The target is methylglyoxal synthase, an enzyme that converts dihydroxyacetone phosphate to methylglyoxal. The site is a helical patch on its surface that mixes charged, polar and nonpolar side chains.

Target sequence: MKTIALVAHDKQKVNMAEWANKNRAILGKYNLVGTEGTCETVNSVTGLNIDPLGHGPDGGDIVIANEVLQGNIDLIIFMIDVRTPHGHEHDIQTLLRICVLKNVPIALNKRSAELMFSSEMMKEKD

Starting design, a 66-residue helical minibinder: SGEEAEEIARLRIRAAAEIDIKMRELGISAKEARAVLQELERRSPGMPAEMLEDFAWRIYRERLAQ

Predicted structure:
């Protein structure tokens, strides 16, 4: 079964929850993982069962990047907040490089995630 | 209409996520925030999104009194 990672910076968690709820039927067909804070918020309001990969506010991007390197993640939805400095910009660039190397799709905003999930590959109900 | 129902559900999900975030920022545990939000969903069918936060805080205060 394919695995999707769901990650949202704090100010994007509402958008993630909304998007995930809209797409819960498709998401329910996959193993779902994410960072602790994203899992807590999205699971609480949607009833999805997203498994946390890391703990605390730091290092979540590195944990996800490591899982991509190991071949454990097939798709990433990572809703980034560019307005709030967090000091983790290098970790995001590392994740992006690894996604390119491993040919893992990554959506960095809600519109990209919506486009990916409208594709034939994601519409298993057909 | 189905479009109107989807919009109502969307607004309620956004409000619930904002409430969860506020609870977490105040130091309320993830377990307790989830319990409040589950009870909120059960007790608020049809309630407009803008009323959910006050009701969530009432639920939280009720749970503290137990």
């Amino acid at each position: 079964m394919k695995t999707i990672a769901l990650v949202a910076h704090d100010k994007q968690k509402v958008n993630m929850a909304e998007w995930a709820n809209k797409n819960r039927a498709i998401l329910g067909k996959y193993n779902l993982v994410g960072t602790e804070g994203t899992c807590e918020t999205v699971n609480s309001v949607t009833g999805l069962n997203i498994d946390p990969l890391g703990h605390g506010p730091d290092g979540g991007d590195i944990v996800i990047a490591n899982e991509v390197l190991q071949g454990n993640i097939d798709l990433i939805i990572f809703m980034i907040d560019v307005r709030t400095p967090h000091g983790h910009e290098h970790d995001i660039q590392t994740l992006l490089r690894i996604c390119v190397l491993k040919n893992v799709p990554i959506a960095l905003n809600k519109r990209s995630a919506e486009l990916m999930f409208s594709s034939e590959m994601m519409k298993e109900k057909d | 209409s189905g479009e109107e129902a989807e919009e109502i559900a969307r607004l309620r999900i956004r409000a619930a996520a904002e409430i969860d975030i506020k609870m977490r920022e105040l130091g309320i545990s993830a377990k307790e925030a989830r319990a409040v939000l589950q009870e909120l969903e059960r007790r608020s069918p049809g309630m407009p999104a803008e009323m959910l936060e006050d009701f969530a805080w009432r639920i939280y205060r009720e749970r503290l009194a137990q």

The binder's first helix lies across target residues Val14, Asn15, Ala17, Glu18, Asn21, Glu40, Thr41 and Val45, and its second helix reaches target Glu40 and Ser44. All structures and binding effects here come from computation, not experiment. Each candidate is compared with the reference, the best design up to that point. Swaps are always in the binder, and target residues are marked as such.

The first candidate carries Arg10Lys and Arg14Tyr. Both arginines form salt bridges with target Glu18, and Arg14 also lies against target Val14 and hydrogen-bonds to target Asn15. It scores far below the starting design, and no reliable bound arrangement emerges. Lysine keeps a positive charge but lacks arginine's broad hydrogen-bonding head, and tyrosine is neutral, so weaker pairing with the glutamate is a likely cause.

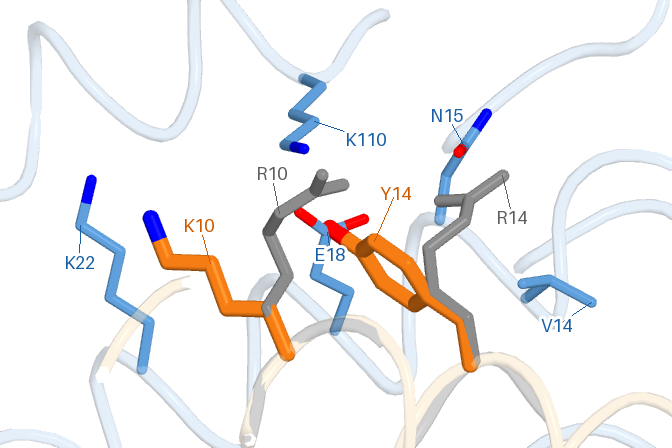
Arg10Lys and Arg14Tyr laid onto the reference pose near target Val14, Asn15 and Glu18, with old side chains gray, new ones orange and target residues blue. Dashes in these pictures mark polar contacts in a single prediction; the description keeps to bonds found in a majority of the models.

Next come Asp20Phe and Arg34Gln. Asp20 touches and hydrogen-bonds to target Thr41, while Arg34 rests on target Ser44. The result is a large predicted gain, and this candidate becomes the reference. Phe20 spreads over target Glu40, Thr41 and Ser44, and Gln34 adds a hydrogen bond to that serine, though binder Ala30 loses touch with the glutamate. The ring probably helps by covering more surface and removing a negative charge near target Glu40, but the two swaps cannot be credited separately.

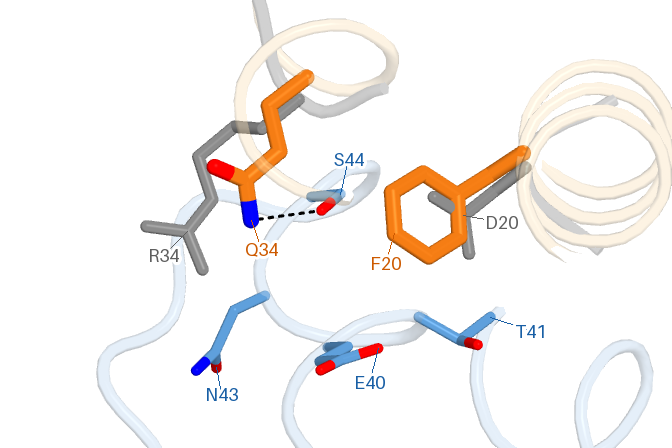
Asp20Phe and Arg34Gln beside target Glu40, Thr41 and Ser44.

Ile21Leu changes a residue that sits on target Thr41, and Phe55Leu changes one in the third helix with no lasting target contact. The pair scores above the reference and is carried forward. Leu21 reaches target Lys13 as well as Thr41, while Leu55 stays off the interface. Binder Ala30 regains target Glu40, and binder Leu37 now meets target Ser44. Leucine may fit this spot better, although the distant swap could also shift how the helices settle.

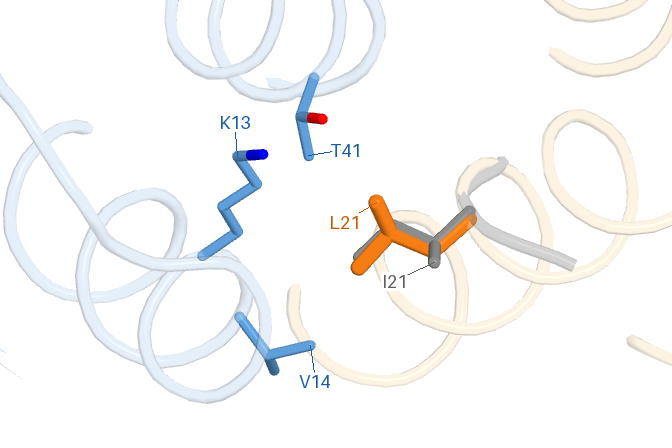
Ile21Leu with target Lys13, Val14 and Thr41.

Arg10His is tried with Ile13Tyr. Arg10 pairs with target Glu18, and Ile13 nestles against target Ala17, Asn21 and Val45. A large predicted loss follows, with no dependable pose. Histidine is shorter than arginine and mostly neutral, and tyrosine may be too bulky for the space isoleucine fills.

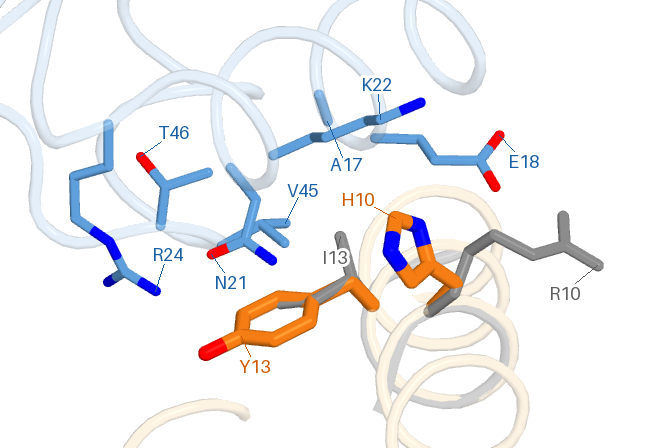
Arg10His and Ile13Tyr near target Ala17, Glu18, Asn21 and Val45.

Another candidate combines Arg14Thr and Ala17Trp. Arg14 engages target Val14, Asn15 and Glu18, and binder Ala17 lies against target Val14 and Val45. It scores far below the reference, and its placement is uncertain. Threonine cannot form the salt bridge, and tryptophan probably needs more room than the two valines leave.

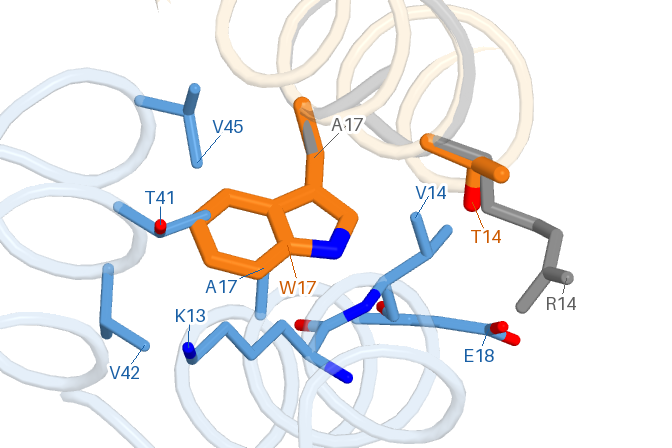
Arg14Thr and Ala17Trp laid onto the reference pose among target Val14, Ala17, Glu18 and Val45.

Glu18Thr and Phe20Asn replace a binder glutamate that leans on target Val14 and the ring covering target Glu40, Thr41 and Ser44. This is a predicted loss. Thr18 only grazes the valine, Asn20 is left with a hydrogen bond to target Thr41, and binder Gln34 and Leu37 no longer pack against target Ser44. Asparagine behaves much like the original aspartate, which suggests that a hydrogen bond here is worth less than broad coverage.

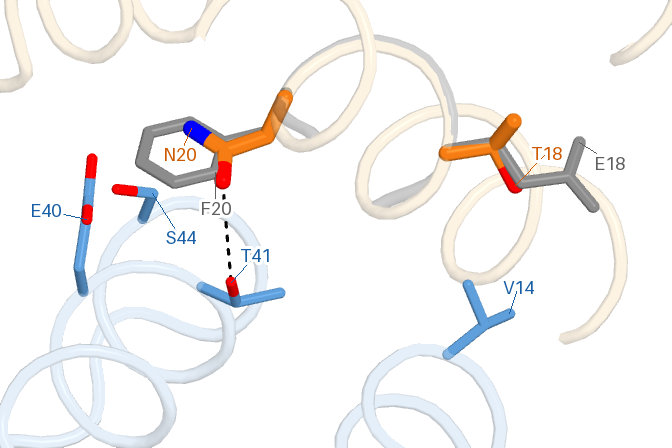
Glu18Thr and Phe20Asn with target Val14, Glu40, Thr41 and Ser44.

Arg14Tyr returns, this time with Leu21Tyr. The arginine bonds to target Asn15 and Glu18, and the leucine touches target Lys13 and Thr41. The candidate lands far below the reference, without a trustworthy pose. Every replacement of Arg14 so far removes its charge and accompanies a large loss, pointing to the salt bridge, though a ring at position 21 may add crowding.

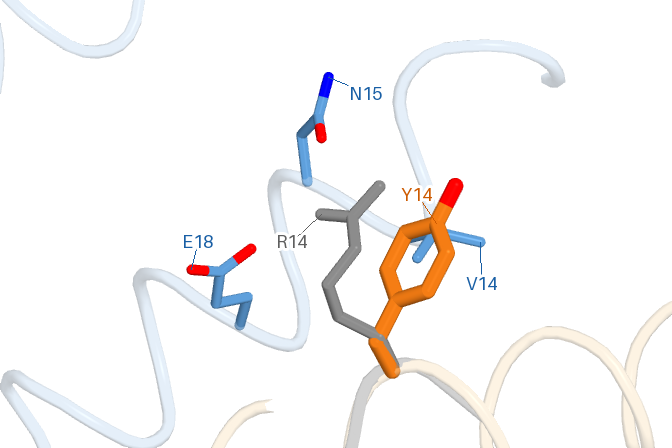
Arg14Tyr laid onto the reference pose beside target Val14, Asn15 and Glu18.

Phe20Tyr adds a hydroxyl to the ring over target Glu40, Thr41 and Ser44, while Leu37Gln alters a neighbor of that serine. Together they score below the reference. Tyr20 keeps the same partners, and Gln37 reaches target Val45 as well as Ser44. However, binder Ala30 leaves target Glu40, and binder Gln34 loses its packing on the serine. The contacts give no clear explanation, but partly burying two more polar groups may carry a cost.

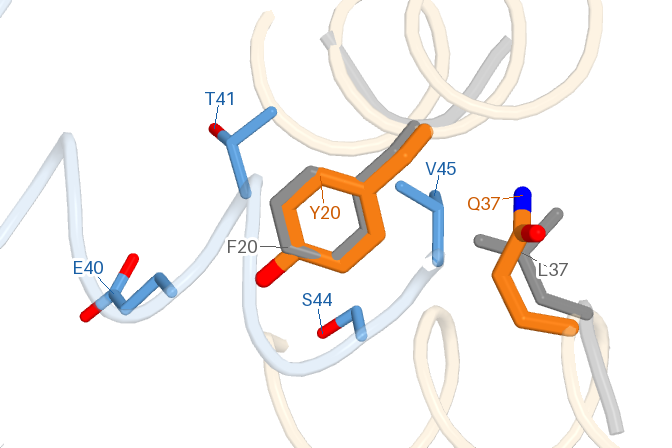
Phe20Tyr and Leu37Gln against target Glu40, Thr41, Ser44 and Val45.

In the next candidate, Ile13Pro replaces the side chain touching target Ala17, Asn21 and Val45, and Ala30His enlarges the one on target Glu40. The predicted loss is large. His30 keeps its partner, but Pro13 touches target Glu18 and Asn21, and both it and binder Ala17 lose target Val45. Binder Arg14 also comes close to the like charge of target Lys110. Proline lacks a backbone hydrogen-bond donor and may distort the helix as well as giving up nonpolar packing.

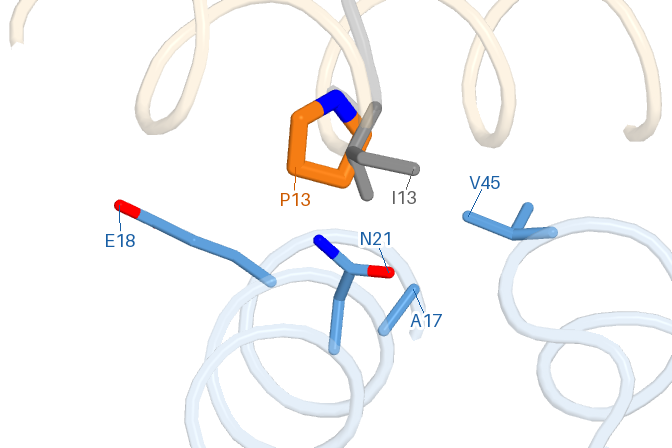
Ile13Pro near target Ala17, Glu18, Asn21 and Val45.

Ala16Pro and Glu18Phe change binder residues that rest on target Val45 and Val14, respectively. The candidate scores below the reference. Each new residue only brushes its valine. Proline probably strains the helix, and the phenylalanine apparently finds little surface to cover despite its size.

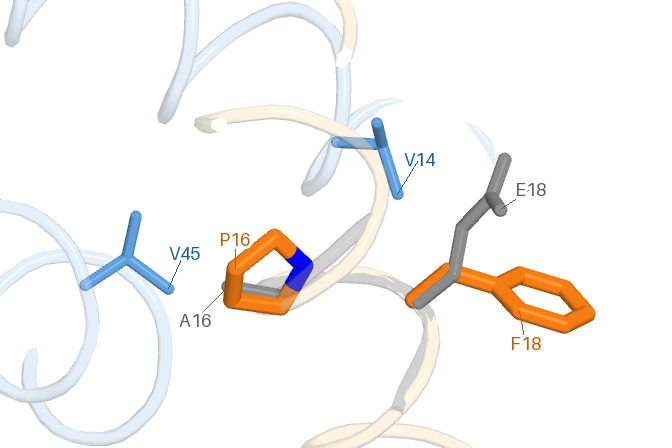
Ala16Pro and Glu18Phe with target Val14 and Val45.

Ala16Val is paired with Leu21His, altering the contact with target Val45 and those with target Lys13 and Thr41. The outcome is a large predicted loss. Val16 still meets its valine, but His21 gives up both partners and makes only faint contact with target Asp10. Binder Gln34 also loses its packing on target Ser44. The missing leucine contacts are the most visible cause, though valine is also less comfortable in a helix than alanine.

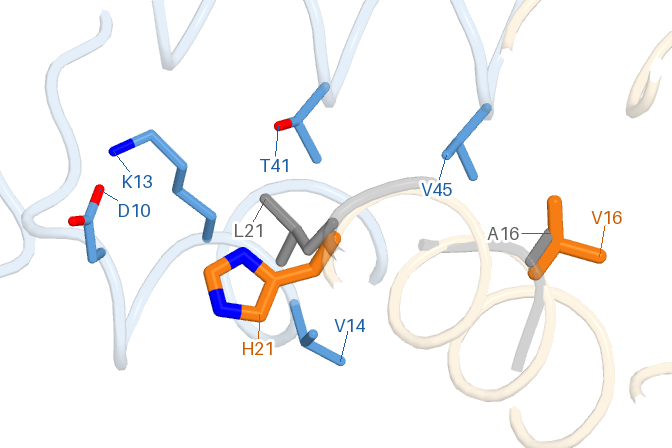
Ala16Val and Leu21His near target Asp10, Lys13, Thr41 and Val45.

Arg10Trp and Phe20Gln exchange a salt-bridge partner of target Glu18 and the ring on target Glu40, Thr41 and Ser44. This candidate falls far below the reference, with no well-defined binding mode. Tryptophan offers no charge and glutamine no broad nonpolar face, so both ends of the interface are probably weakened.

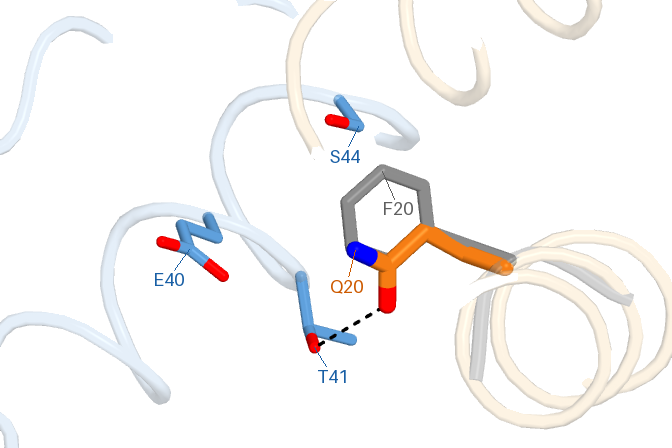
Phe20Gln beside target Glu40, Thr41 and Ser44.

Ala17Trp appears again, now with Leu37Ile. The alanine touches target Val14 and Val45, and the leucine touches target Ser44. The prediction is a large loss, and the binder cannot be placed reliably. Since leucine to isoleucine is a modest change, crowding by tryptophan is the likelier cause.

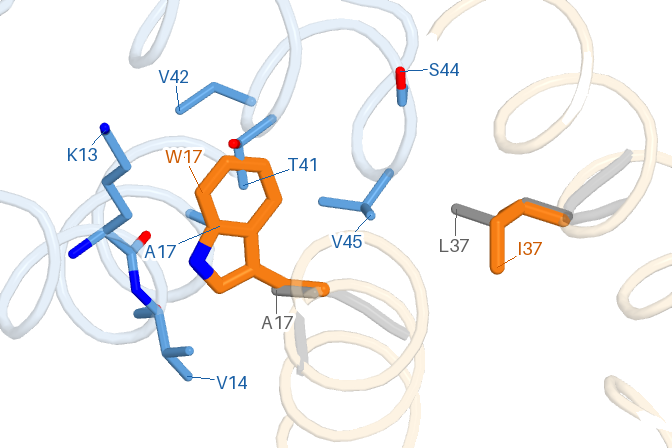
Ala17Trp and Leu37Ile laid onto the reference pose near target Val14, Thr41, Ser44 and Val45.

Ala9Glu and Ala30Val lengthen two binder alanines, the first with no persistent target contact and the second resting on target Glu40. The pair gives a predicted gain and becomes the reference. Glu9 forms a new hydrogen bond to target Asn21, and Val30 stays on the glutamate. Either may help by extending the edge of the interface while leaving its center intact.

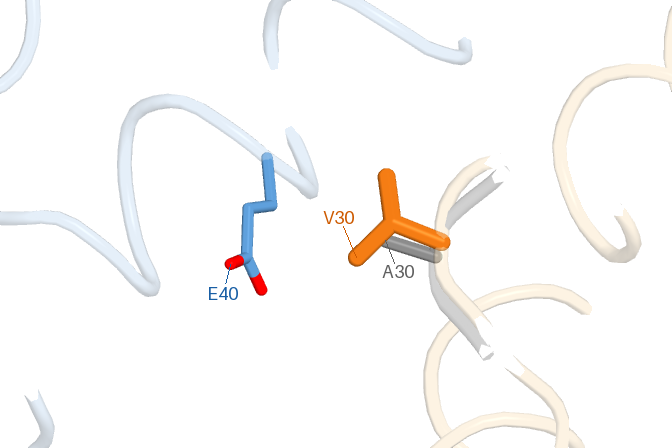
Ala30Val next to target Glu40.

Arg10Gly and Ala17Met follow, changing a partner of target Glu18 and the small residue against target Val14 and Val45. The candidate scores far below the new reference, and no convincing pose is found. Glycine removes the salt bridge and tends to loosen a helix, while methionine, though nonpolar and flexible, may still be too large.

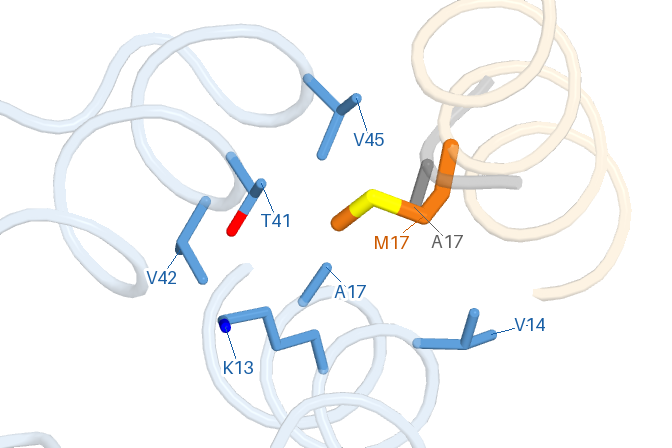
Ala17Met among target Val14, Ala17, Thr41 and Val45.

Ile13Asp changes the residue on target Ala17, Asn21 and Val45, and Leu21Val shortens the one on target Lys13 and Thr41. A large predicted loss results. Asp13 touches and hydrogen-bonds to target Asn21 but abandons the two nonpolar residues, and Val21 only skims target Val14 and Thr41. Binder Glu9 loses its hydrogen bond, binder Ala16 leaves target Val45, and binder Arg10 nears the positive target Lys110. The new polar bond apparently cannot repay the lost packing.

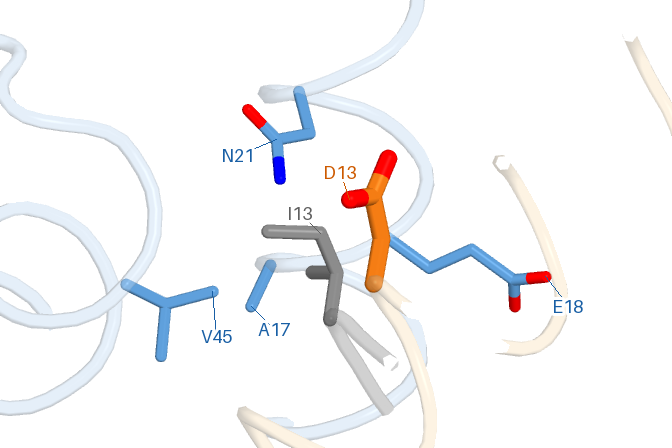
Ile13Asp with target Ala17, Glu18, Asn21 and Val45.

Ile13Asn comes with Gln34Asn. The isoleucine covers target Ala17, Asn21 and Val45, and the glutamine touches and hydrogen-bonds to target Ser44. The score is far below the reference, and the pose is unresolved. Even without a charge, a polar residue seems a poor match at position 13, and the shorter Asn34 may not reach the serine.

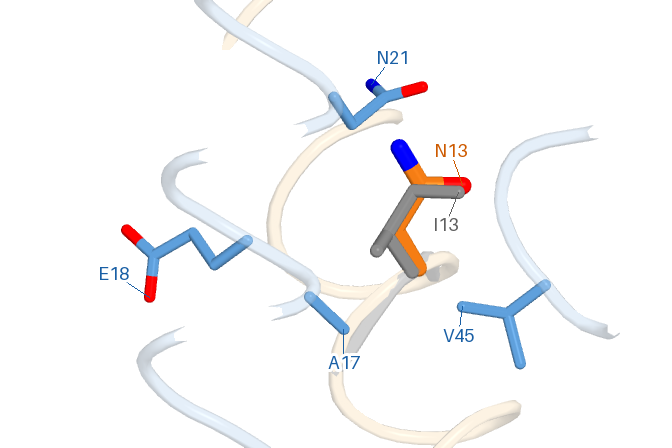
Ile13Asn laid onto the reference pose near target Ala17, Asn21 and Val45.

Ala17Asp and Val30Pro replace the residues on target Val14 and Val45 and on target Glu40, respectively. They bring a large predicted loss, with no credible docked arrangement. Aspartate would push a larger, charged group against nonpolar valines, and proline may disturb the second helix.

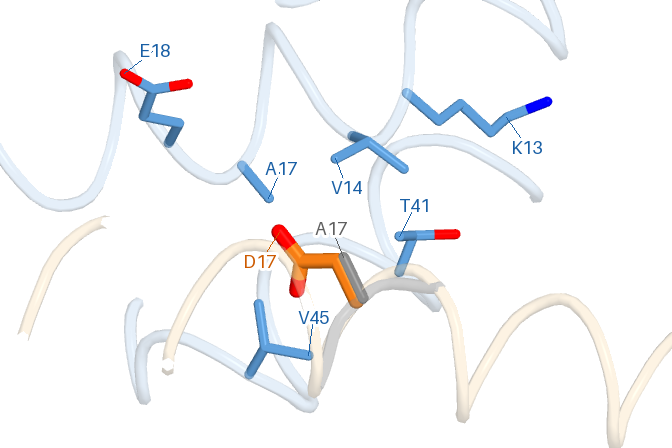
Ala17Asp laid onto the reference pose among target Val14, Ala17, Glu18 and Val45.

The best design overall carries Ala9Glu, Asp20Phe, Ile21Leu, Ala30Val, Arg34Gln and Phe55Leu. It scores far above the starting design, and its interface is predicted with confidence.

Final sequence: SGEEAEEIERLRIRAAAEIFLKMRELGISVKEAQAVLQELERRSPGMPAEMLEDLAWRIYRERLAQ

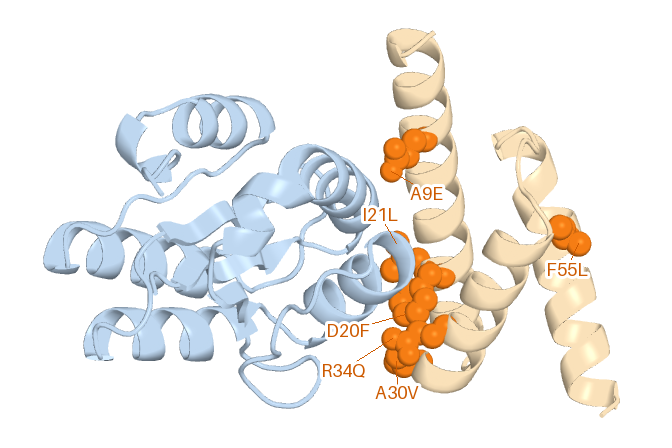
The whole final complex, with the target pale blue, the binder pale orange and side chains that differ from the start as orange spheres.

Because swaps always come in pairs, the preferences at single positions are inferences. The predictions favor a first helix with arginines at binder positions 10 and 14, both paired with target Glu18. In the center they favor isoleucine at 13 and small alanines at 16 and 17, which together cover target Val14, Ala17 and Val45. Further along, they favor phenylalanine at 20 over target Glu40, Thr41 and Ser44, and leucine at 21 against target Lys13 and Thr41. Around the rim, the preferred design has binder Glu9 bonded to target Asn21, binder Glu18 on target Val14, binder Arg24 and Val30 at target Glu40, and binder Gln34 and Leu37 at target Ser44.

The changes to avoid, by these predictions, are replacing either arginine at 10 or 14, adding bulk or charge at 17, putting polar side chains at 13 or 20, moving to a ring or a shorter side chain at 21, and placing proline in the contact helices. Hydrogen bonds look most useful when they add to the nonpolar packing and leave it in place.